# Substitutions in a 75-Residue Minibinder Against Blc

The target was the outer membrane lipoprotein Blc.

Target sequence: MRAALLGALLLLAGCAGAPPADAPRTVPAVELGRYLGTWYEIARLPNRFQDGGGRACEAVTATYSPRDDGGIGVLNRCDDAGQTREAAGRAYSVPGSGDARLRVSFFWPFYGDYWVIGLDPGYRWAVVGAPDRRYLWVLARERRLAPAEWSRAIAIARSEGFAVERLRLTRQPD

Starting binder sequence: DEEDVEEIRELVREAIRLVARAGGPIDYQYAAAAITIAQFSVRGPDLSDEERREALRRLREYIEYLERVLEEAEQ

In silico complex, binder last:
Amino acid sequence: MRAALLGALLLLAGCAGAPPADAPRTVPAVELGRYLGTWYEIARLPNRFQDGGGRACEAVTATYSPRDDGGIGVLNRCDDAGQTREAAGRAYSVPGSGDARLRVSFFWPFYGDYWVIGLDPGYRWAVVGAPDRRYLWVLARERRLAPAEWSRAIAIARSEGFAVERLRLTRQPD
Amino acid sequence: DEEDVEEIRELVREAIRLVARAGGPIDYQYAAAAITIAQFSVRGPDLSDEERREALRRLREYIEYLERVLEEAEQ
Repeated sequence: MRAALLGALLLLAGCAGAPPADAPRTVPAVELGRYLGTWYEIARLPNRFQDGGGRACEAVTATYSPRDDGGIGVLNRCDDAGQTREAAGRAYSVPGSGDARLRVSFFWPFYGDYWVIGLDPGYRWAVVGAPDRRYLWVLARERRLAPAEWSRAIAIARSEGFAVERLRLTRQPD
Repeated sequence: DEEDVEEIRELVREAIRLVARAGGPIDYQYAAAAITIAQFSVRGPDLSDEERREALRRLREYIEYLERVLEEAEQ
């Protein structure tokens, strides 16, 4: 009994900096070269920054590009009350994560976690969430996501403990 | 140090409250920043000394900006 408890404590101490055991799982690896470019937001968990304080972000996109320093450039766009709005940020991959965990900043030195929870084998859609499950996005290469692909994305998010019933569909006008 | 980290957490909480009140007039870069900032309290104190000083400086500027936005909206 006590030896097993000490062994467990030593293992936890040896994992300093690792995510909590109850965190959502990510895909094992992401080929970042295939992940770059523009993604359309298909759905999101409502959050006070895209949906609060009179903001109504629609037609949301995220564009990822290589930076000269080896990091990732981030450009988020939305339409809000008839105006196109943009925000520029940067990201880097967490070492040892298979590039499935990124850290994203729109306000250095603060970074938020960007975890690829699900990814289509053809890189046509992605499920991205935060470790505490407060944020979740469903992204796609096109403005529409076929019902079968939507069902796969949702099943992954649900299996990882996200409150998918609260997802808000993002308008993507033609 | 730990005092700086706790002050950073307090300023983050204040900034998040002000963003929610300020709404649509906020420059979108600062609105997008709020998602980044809101996640800070989960990570704890991994900031270098330089990063802690810059975090405090930038948060104070951010809060001043938000207070101006709210003040102008009330006039």

Every structure and every outcome reported here was computed, not measured, so all statements about binding are predictions.

## 1. Glutamine 39 to asparagine, leucine 47 to isoleucine

Gln39, in the binder's second helix, lay against target residues Gly112 and Tyr135. Leu47, in the loop before helix 3, made only marginal contact with target Pro109. Introducing both substitutions into the binder was predicted to decrease its affinity for the target by a large margin, and the starting design remained the incumbent. Asn39 kept Gly112 but lost Tyr135, Ile47 had no steady contact, and the binder shifted in its modelled pose. The shorter asparagine probably could not span the same surface, though the two changes were not separated.

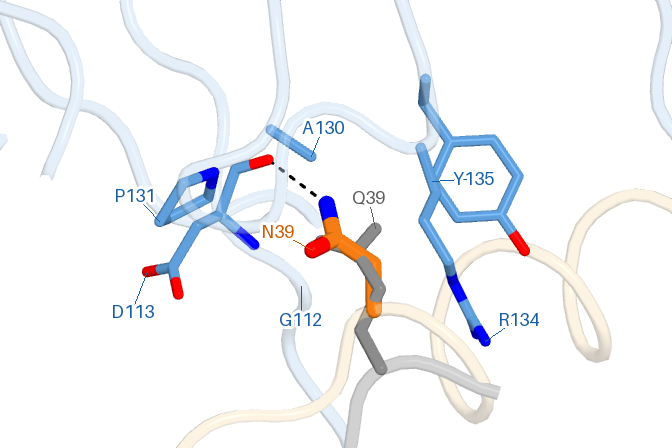
Close-up of glutamine 39 to asparagine, with the old side chain in gray, the new one in orange and target residues, including Gly112 and Tyr135, in blue. These views use one predicted model apiece and draw its polar contacts as dashes; the text follows the consensus of the predictions, so the two can differ.

## 2. Alanine 32 to phenylalanine

Ala32, in helix 2, touched only Phe106 of the target. In terms of binding the target, this substitution presumably made the binder superior to the incumbent, by a clear margin, and it was carried forward. Phe32 still met Phe106 and also reached target residues Gln50, Asn76 and Ala87. Nearby, binder Tyr28 gained Asn76 and Arg77, while two backbone hydrogen bonds from the binder's Gly23 and Gly24 were lost. The likely reason is that a large nonpolar side chain covered surface that alanine left exposed.

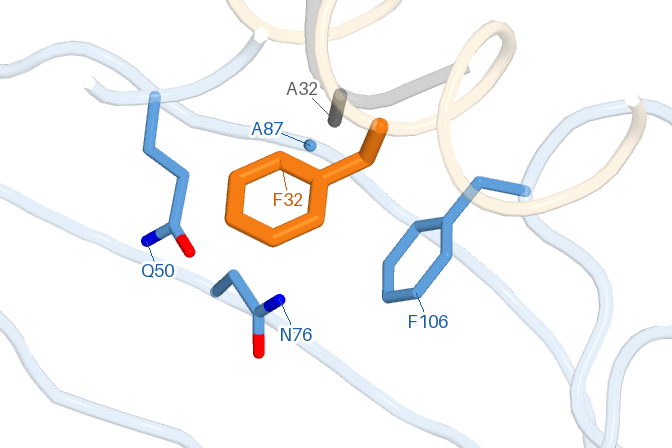
Close-up of alanine 32 to phenylalanine, with target residues Gln50, Asn76, Ala87 and Phe106.

## 3. Threonine 36 to phenylalanine, phenylalanine 40 to tyrosine

Both positions lie in helix 2. The Thr36 side chain hydrogen-bonded to the backbone of target Phe106 and rested on Phe110 and Tyr111; Phe40 also rested on Phe110. Predicted effect of the pair in the binder: binding to the target much weakened. The incumbent stood. Phe36 moved onto target Val104, Phe106 and Gly112, whereas Tyr40 held its place on Phe110. Phenylalanine cannot make the hydrogen bond that threonine made, a plausible cause, although this variant alone could not assign the loss to either position.

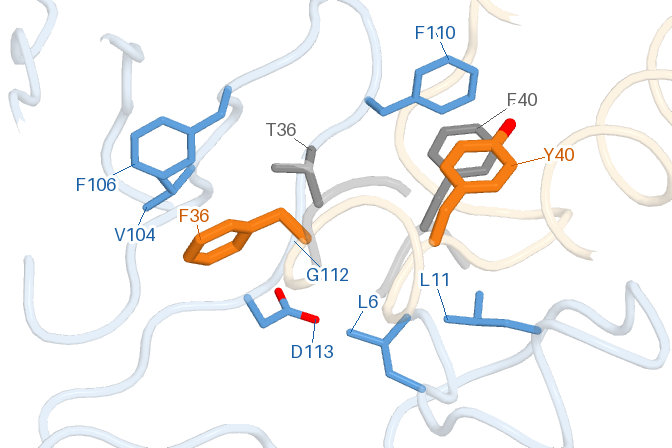
Close-up of threonine 36 to phenylalanine and phenylalanine 40 to tyrosine, with target residues including Val104, Phe106, Phe110 and Gly112.

## 4. Tyrosine 28 to lysine, leucine 59 to methionine

Tyr28, in helix 2, spanned target residues Asn76, Arg77, Cys78, Arg85 and Glu86. Leu59, in helix 3, sat against Phe107 and Phe110. Introducing the two substitutions was predicted to decrease the binder's affinity for the target severely, and neither was kept. The variant could not be placed reliably on the target, so no new contacts can be described. Lysine brings a positive charge to a patch containing two target arginines, which may have contributed; the share due to Met59 is unknown.

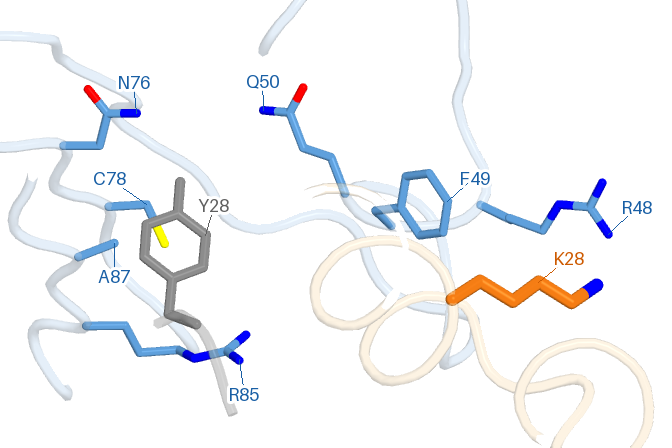
Close-up of tyrosine 28 to lysine, the variant laid onto the earlier design's pose, with target residues including Asn76, Cys78 and Arg85.

## 5. Threonine 36 to phenylalanine

This variant tested position 36 alone. Thr36 still bonded through its side chain to the backbone of target Phe106 and touched Phe110 and Tyr111. In terms of binding the target, the substitution presumably made the binder far inferior to the incumbent, which was retained. Phe36 again lay on Val104, Phe106 and Gly112. With no second substitution present, the predicted loss belonged to this change, consistent with the missing hydrogen bond mattering more than the added aromatic surface.

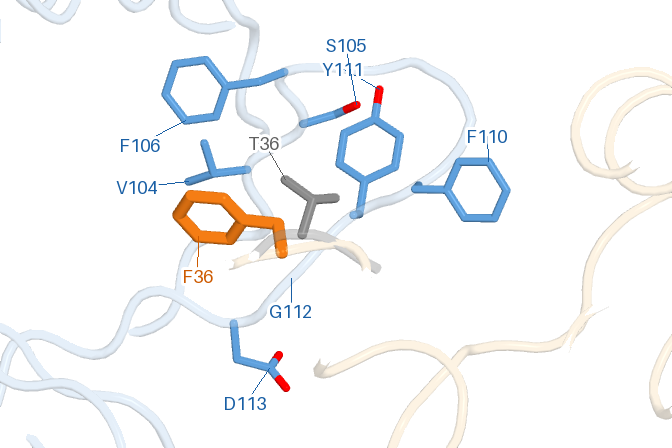
Close-up of threonine 36 to phenylalanine, with target residues including Val104, Phe106, Phe110 and Tyr111.

## 6. Alanine 20 to glutamate, tyrosine 62 to phenylalanine

Ala20, near the end of helix 1, made slight contact with target Arg48. Tyr62, in helix 3, lay against target Phe107. Predicted effect of the pair in the binder: binding to the target clearly strengthened. Both substitutions were carried forward. Glu20 formed a salt bridge with Arg48, and Phe62 kept the contact with Phe107. Opposite charges at position 20 offer a simple explanation, but the contribution of Phe62 was not isolated.

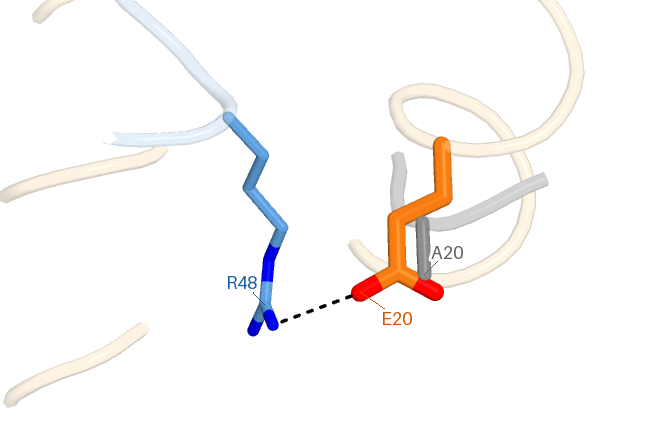
Close-up of alanine 20 to glutamate, with target residue Arg48.

## 7. Isoleucine 35 to methionine, alanine 38 to asparagine

In helix 2, Ile35 touched target residues Phe49, Gln50 and Tyr135. Ala38 sat on Phe49, and its backbone hydrogen-bonded to Arg134. Introducing both substitutions was predicted to leave the binder's affinity for the target about the same, so the incumbent was not replaced. Met35 kept its neighbours and added Trp137; Asn38 exchanged the bond to Arg134 for one to Tyr135. Contacts gained and lost appear to have roughly balanced.

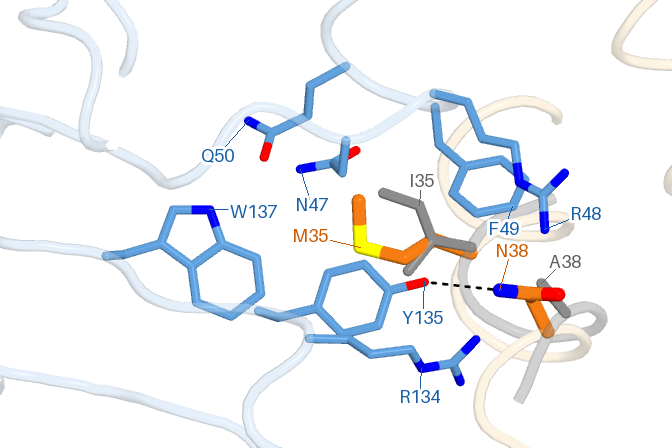
Close-up of isoleucine 35 to methionine and alanine 38 to asparagine, with target residues including Phe49, Gln50, Arg134 and Tyr135.

## 8. Threonine 36 to phenylalanine, phenylalanine 40 to tyrosine

The pair from the third variant was introduced again, now beside Glu20 and Phe62. Thr36 and Phe40 had the same target contacts as before. In terms of binding the target, the pair presumably made the binder far inferior to the incumbent, which stayed in place. Phe36 returned to Val104, Phe106 and Gly112, and Tyr40 to Phe110. The loss of threonine's hydrogen bond remained the likeliest cause, and the changes at positions 20 and 62 did not compensate for it.

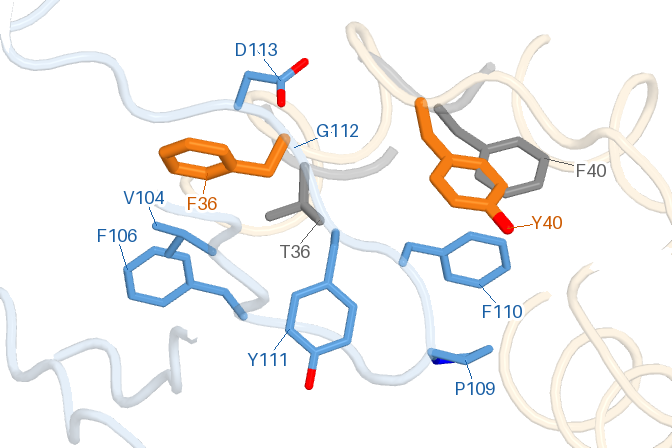
Close-up of threonine 36 to phenylalanine and phenylalanine 40 to tyrosine, with target residues including Val104, Phe106, Phe110 and Gly112.

## 9. Glutamine 39 to methionine, phenylalanine 40 to tyrosine

Gln39 touched target residues Gly112 and Tyr135, and its neighbour Phe40 touched Phe110. Predicted effect of the pair in the binder: binding to the target left about as it was. The incumbent was kept. Met39 held both earlier contacts and added Asp113 and Ala130, while Tyr40 stayed on Phe110. Methionine is long enough to cover this surface, and tyrosine retains the aromatic ring, which may be why neither change was costly.

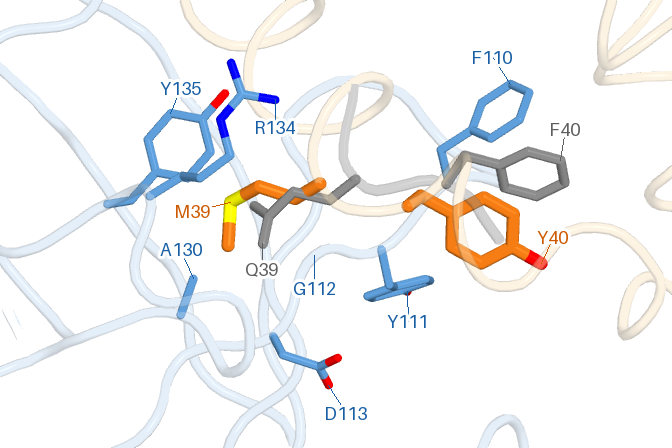
Close-up of glutamine 39 to methionine and phenylalanine 40 to tyrosine, with target residues including Phe110, Gly112, Asp113 and Tyr135.

## 10. Alanine 34 to glutamine, glutamate 51 to alanine

Ala34, in helix 2, lay against target Phe49. Glu51, in helix 3, lay against Trp108 and Pro109. Introducing the two substitutions was predicted to decrease the binder's affinity for the target by a large margin, and the incumbent stood. No reliable placement emerged, so new contacts cannot be given. A longer, polar glutamine may have suited the aromatic Phe49 poorly, while alanine 51 offered less surface; the two effects cannot be divided.

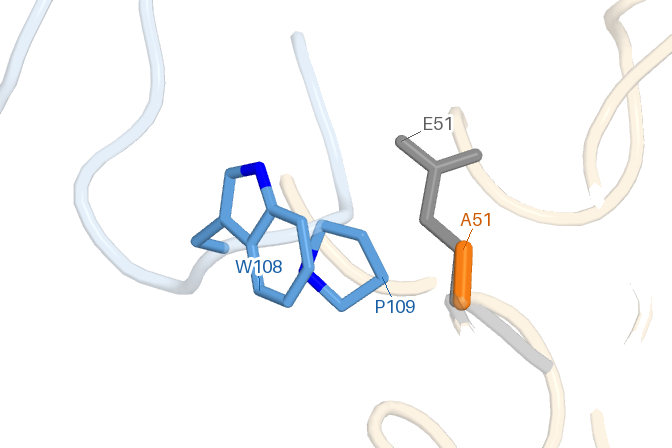
Close-up of glutamate 51 to alanine, the variant laid onto the earlier design's pose, with target residues Trp108 and Pro109.

## 11. Glutamine 39 to methionine

Here position 39 was changed alone, Gln39 again starting from Gly112 and Tyr135 of the target. In terms of binding the target, the substitution presumably made the binder on par with the incumbent, and it was not adopted. Met39 touched Gly112, Asp113, Ala130 and Tyr135. The broader nonpolar contact brought no predicted gain, perhaps because it came at the expense of glutamine's polar group.

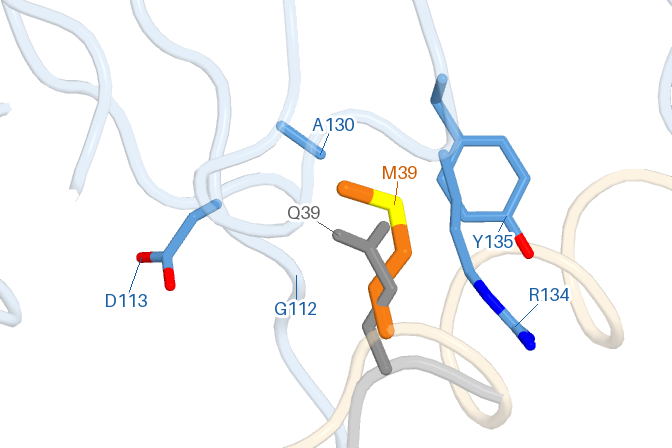
Close-up of glutamine 39 to methionine, with target residues including Gly112, Asp113, Ala130 and Tyr135.

## 12. Glutamine 29 to phenylalanine, phenylalanine 62 to methionine

Gln29, in helix 2, touched target Ala87 and Ala88, and its side chain hydrogen-bonded to the backbone of Ala88 and Phe106. Phe62 lay against Phe107. Predicted effect of the pair in the binder: binding to the target much weakened. Neither substitution was kept. Phe29 turned to Phe107 and gave up every earlier contact; Met62 stayed on Phe107. Phenylalanine cannot replace glutamine's hydrogen bonds, a likely factor, though the pair was not separated.

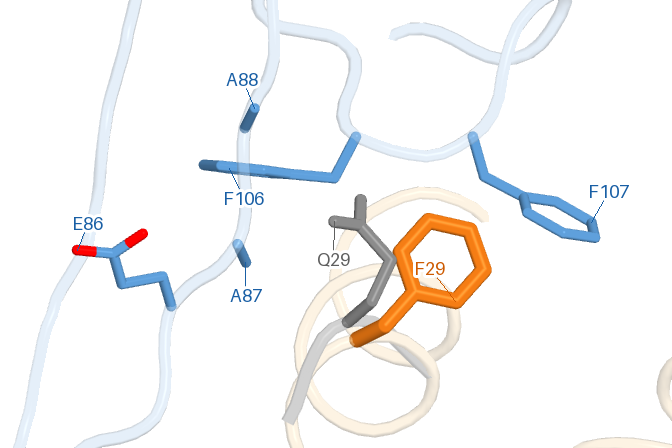
Close-up of glutamine 29 to phenylalanine, with target residues including Ala87, Ala88, Phe106 and Phe107.

## 13. Tyrosine 30 to tryptophan, glutamate 51 to serine

Tyr30, in helix 2, only grazed target Phe107, while Glu51 lay against Trp108 and Pro109. Introducing both substitutions was predicted to decrease the binder's affinity for the target, and the incumbent was retained. Trp30 made firmer contact with Phe107, but Ser51 kept only traces of its predecessor's contacts. The smaller serine probably gave up more than tryptophan added, an inference that the paired design leaves open.

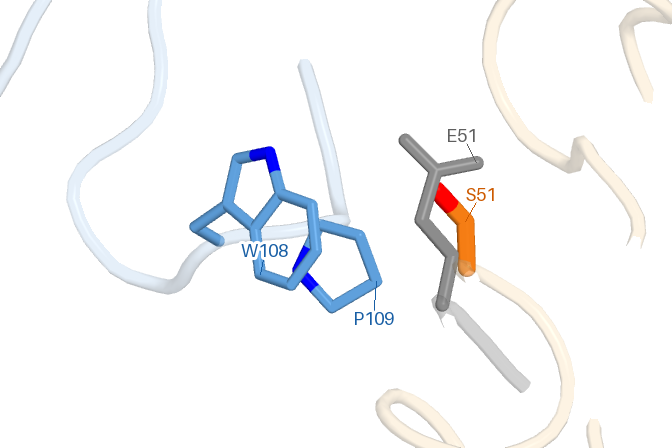
Close-up of glutamate 51 to serine, with target residues Trp108 and Pro109.

## 14. Valine 19 to alanine, phenylalanine 32 to valine

Val19, in helix 1, rested on target Phe49; Phe32 covered Gln50, Asn76, Ala87 and Phe106. In terms of binding the target, the pair presumably made the binder inferior to the incumbent, which was kept. Ala19 still met Phe49, but Val32 retained only Phe106, and the salt bridge between binder Glu20 and target Arg48 disappeared. Both new side chains were smaller, so reduced nonpolar coverage is a reasonable explanation.

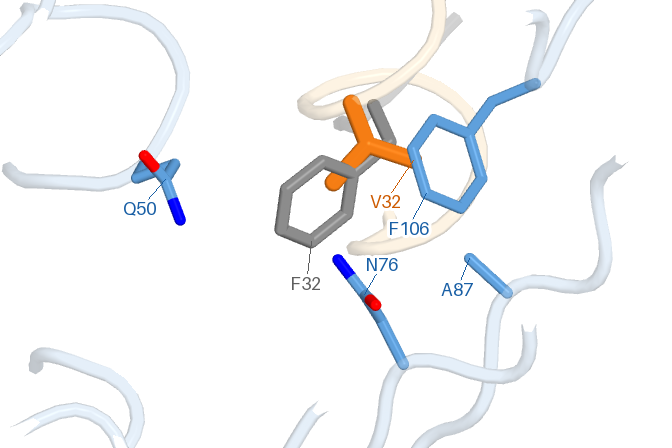
Close-up of phenylalanine 32 to valine, with target residues Gln50, Asn76, Ala87 and Phe106.

## 15. Alanine 31 to lysine, phenylalanine 32 to methionine

Ala31, in helix 2, brushed target Phe49, and Phe32 held its four target contacts. Predicted effect of the pair in the binder: binding to the target clearly strengthened. Both substitutions were carried forward. Met32 kept Ala87 and Phe106 but not Gln50 or Asn76, and Lys31 sat near Arg55, which has the same charge. These contacts do not explain the gain.

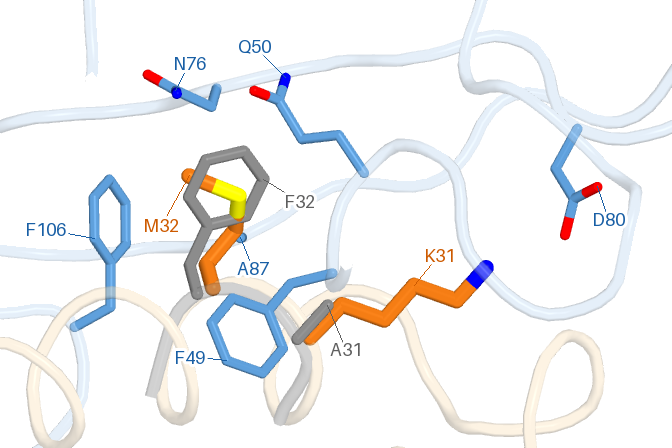
Close-up of alanine 31 to lysine and phenylalanine 32 to methionine, with target residues including Phe49, Gln50, Asn76, Ala87 and Phe106.

## 16. Glutamate 54 to leucine

Glu54, in helix 3, lay against target Trp108. Introducing leucine was predicted to decrease the binder's affinity for the target, and glutamate was retained. Leu54 kept Trp108 and added Pro109, so the contacts do not account for the loss.

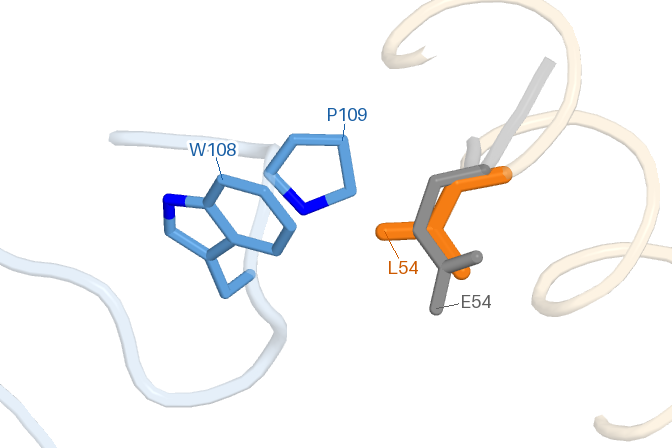
Close-up of glutamate 54 to leucine, with target residues Trp108 and Pro109.

## Final design

The best design overall was the variant from section 15, carrying Glu20, Lys31, Met32 and Phe62. It was predicted to bind far better than the starting design.

Final binder sequence: DEEDVEEIRELVREAIRLVERAGGPIDYQYKMAAITIAQFSVRGPDLSDEERREALRRLREFIEYLERVLEEAEQ

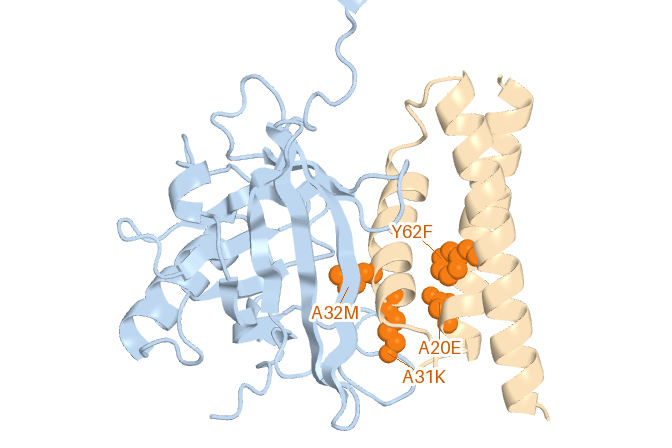
The whole final complex, with the target in pale blue, the binder in pale orange and the side chains that differ from the start as orange spheres.

## What this target wants from a binder

The predictions favored a second helix that combines nonpolar coverage with a few precise polar contacts. Position 36 gave the firmest lesson: threonine, bonded to the backbone of target Phe106, should not give way to phenylalanine. Gln29 bonded to the same stretch and appeared worth keeping, though it was changed only alongside position 62. Position 32 favored a sizeable nonpolar side chain: phenylalanine outperformed alanine, and methionine served well together with Lys31, while valine fell short in a pair.

Position 39 accepted glutamine or methionine; asparagine failed, but only in company. Tyr28 covered a broad polar patch, and replacing it with lysine is best avoided, with the caveat that Leu59 changed too. Small Ala34 fitted against Phe49. At the edges, a negative charge at position 20 suited target Arg48, and an aromatic residue at 62 suited Phe107. In helix 3, glutamate was favored over leucine at position 54. Glutamate also seemed preferable to alanine or serine at 51, although both of those tests included a second change.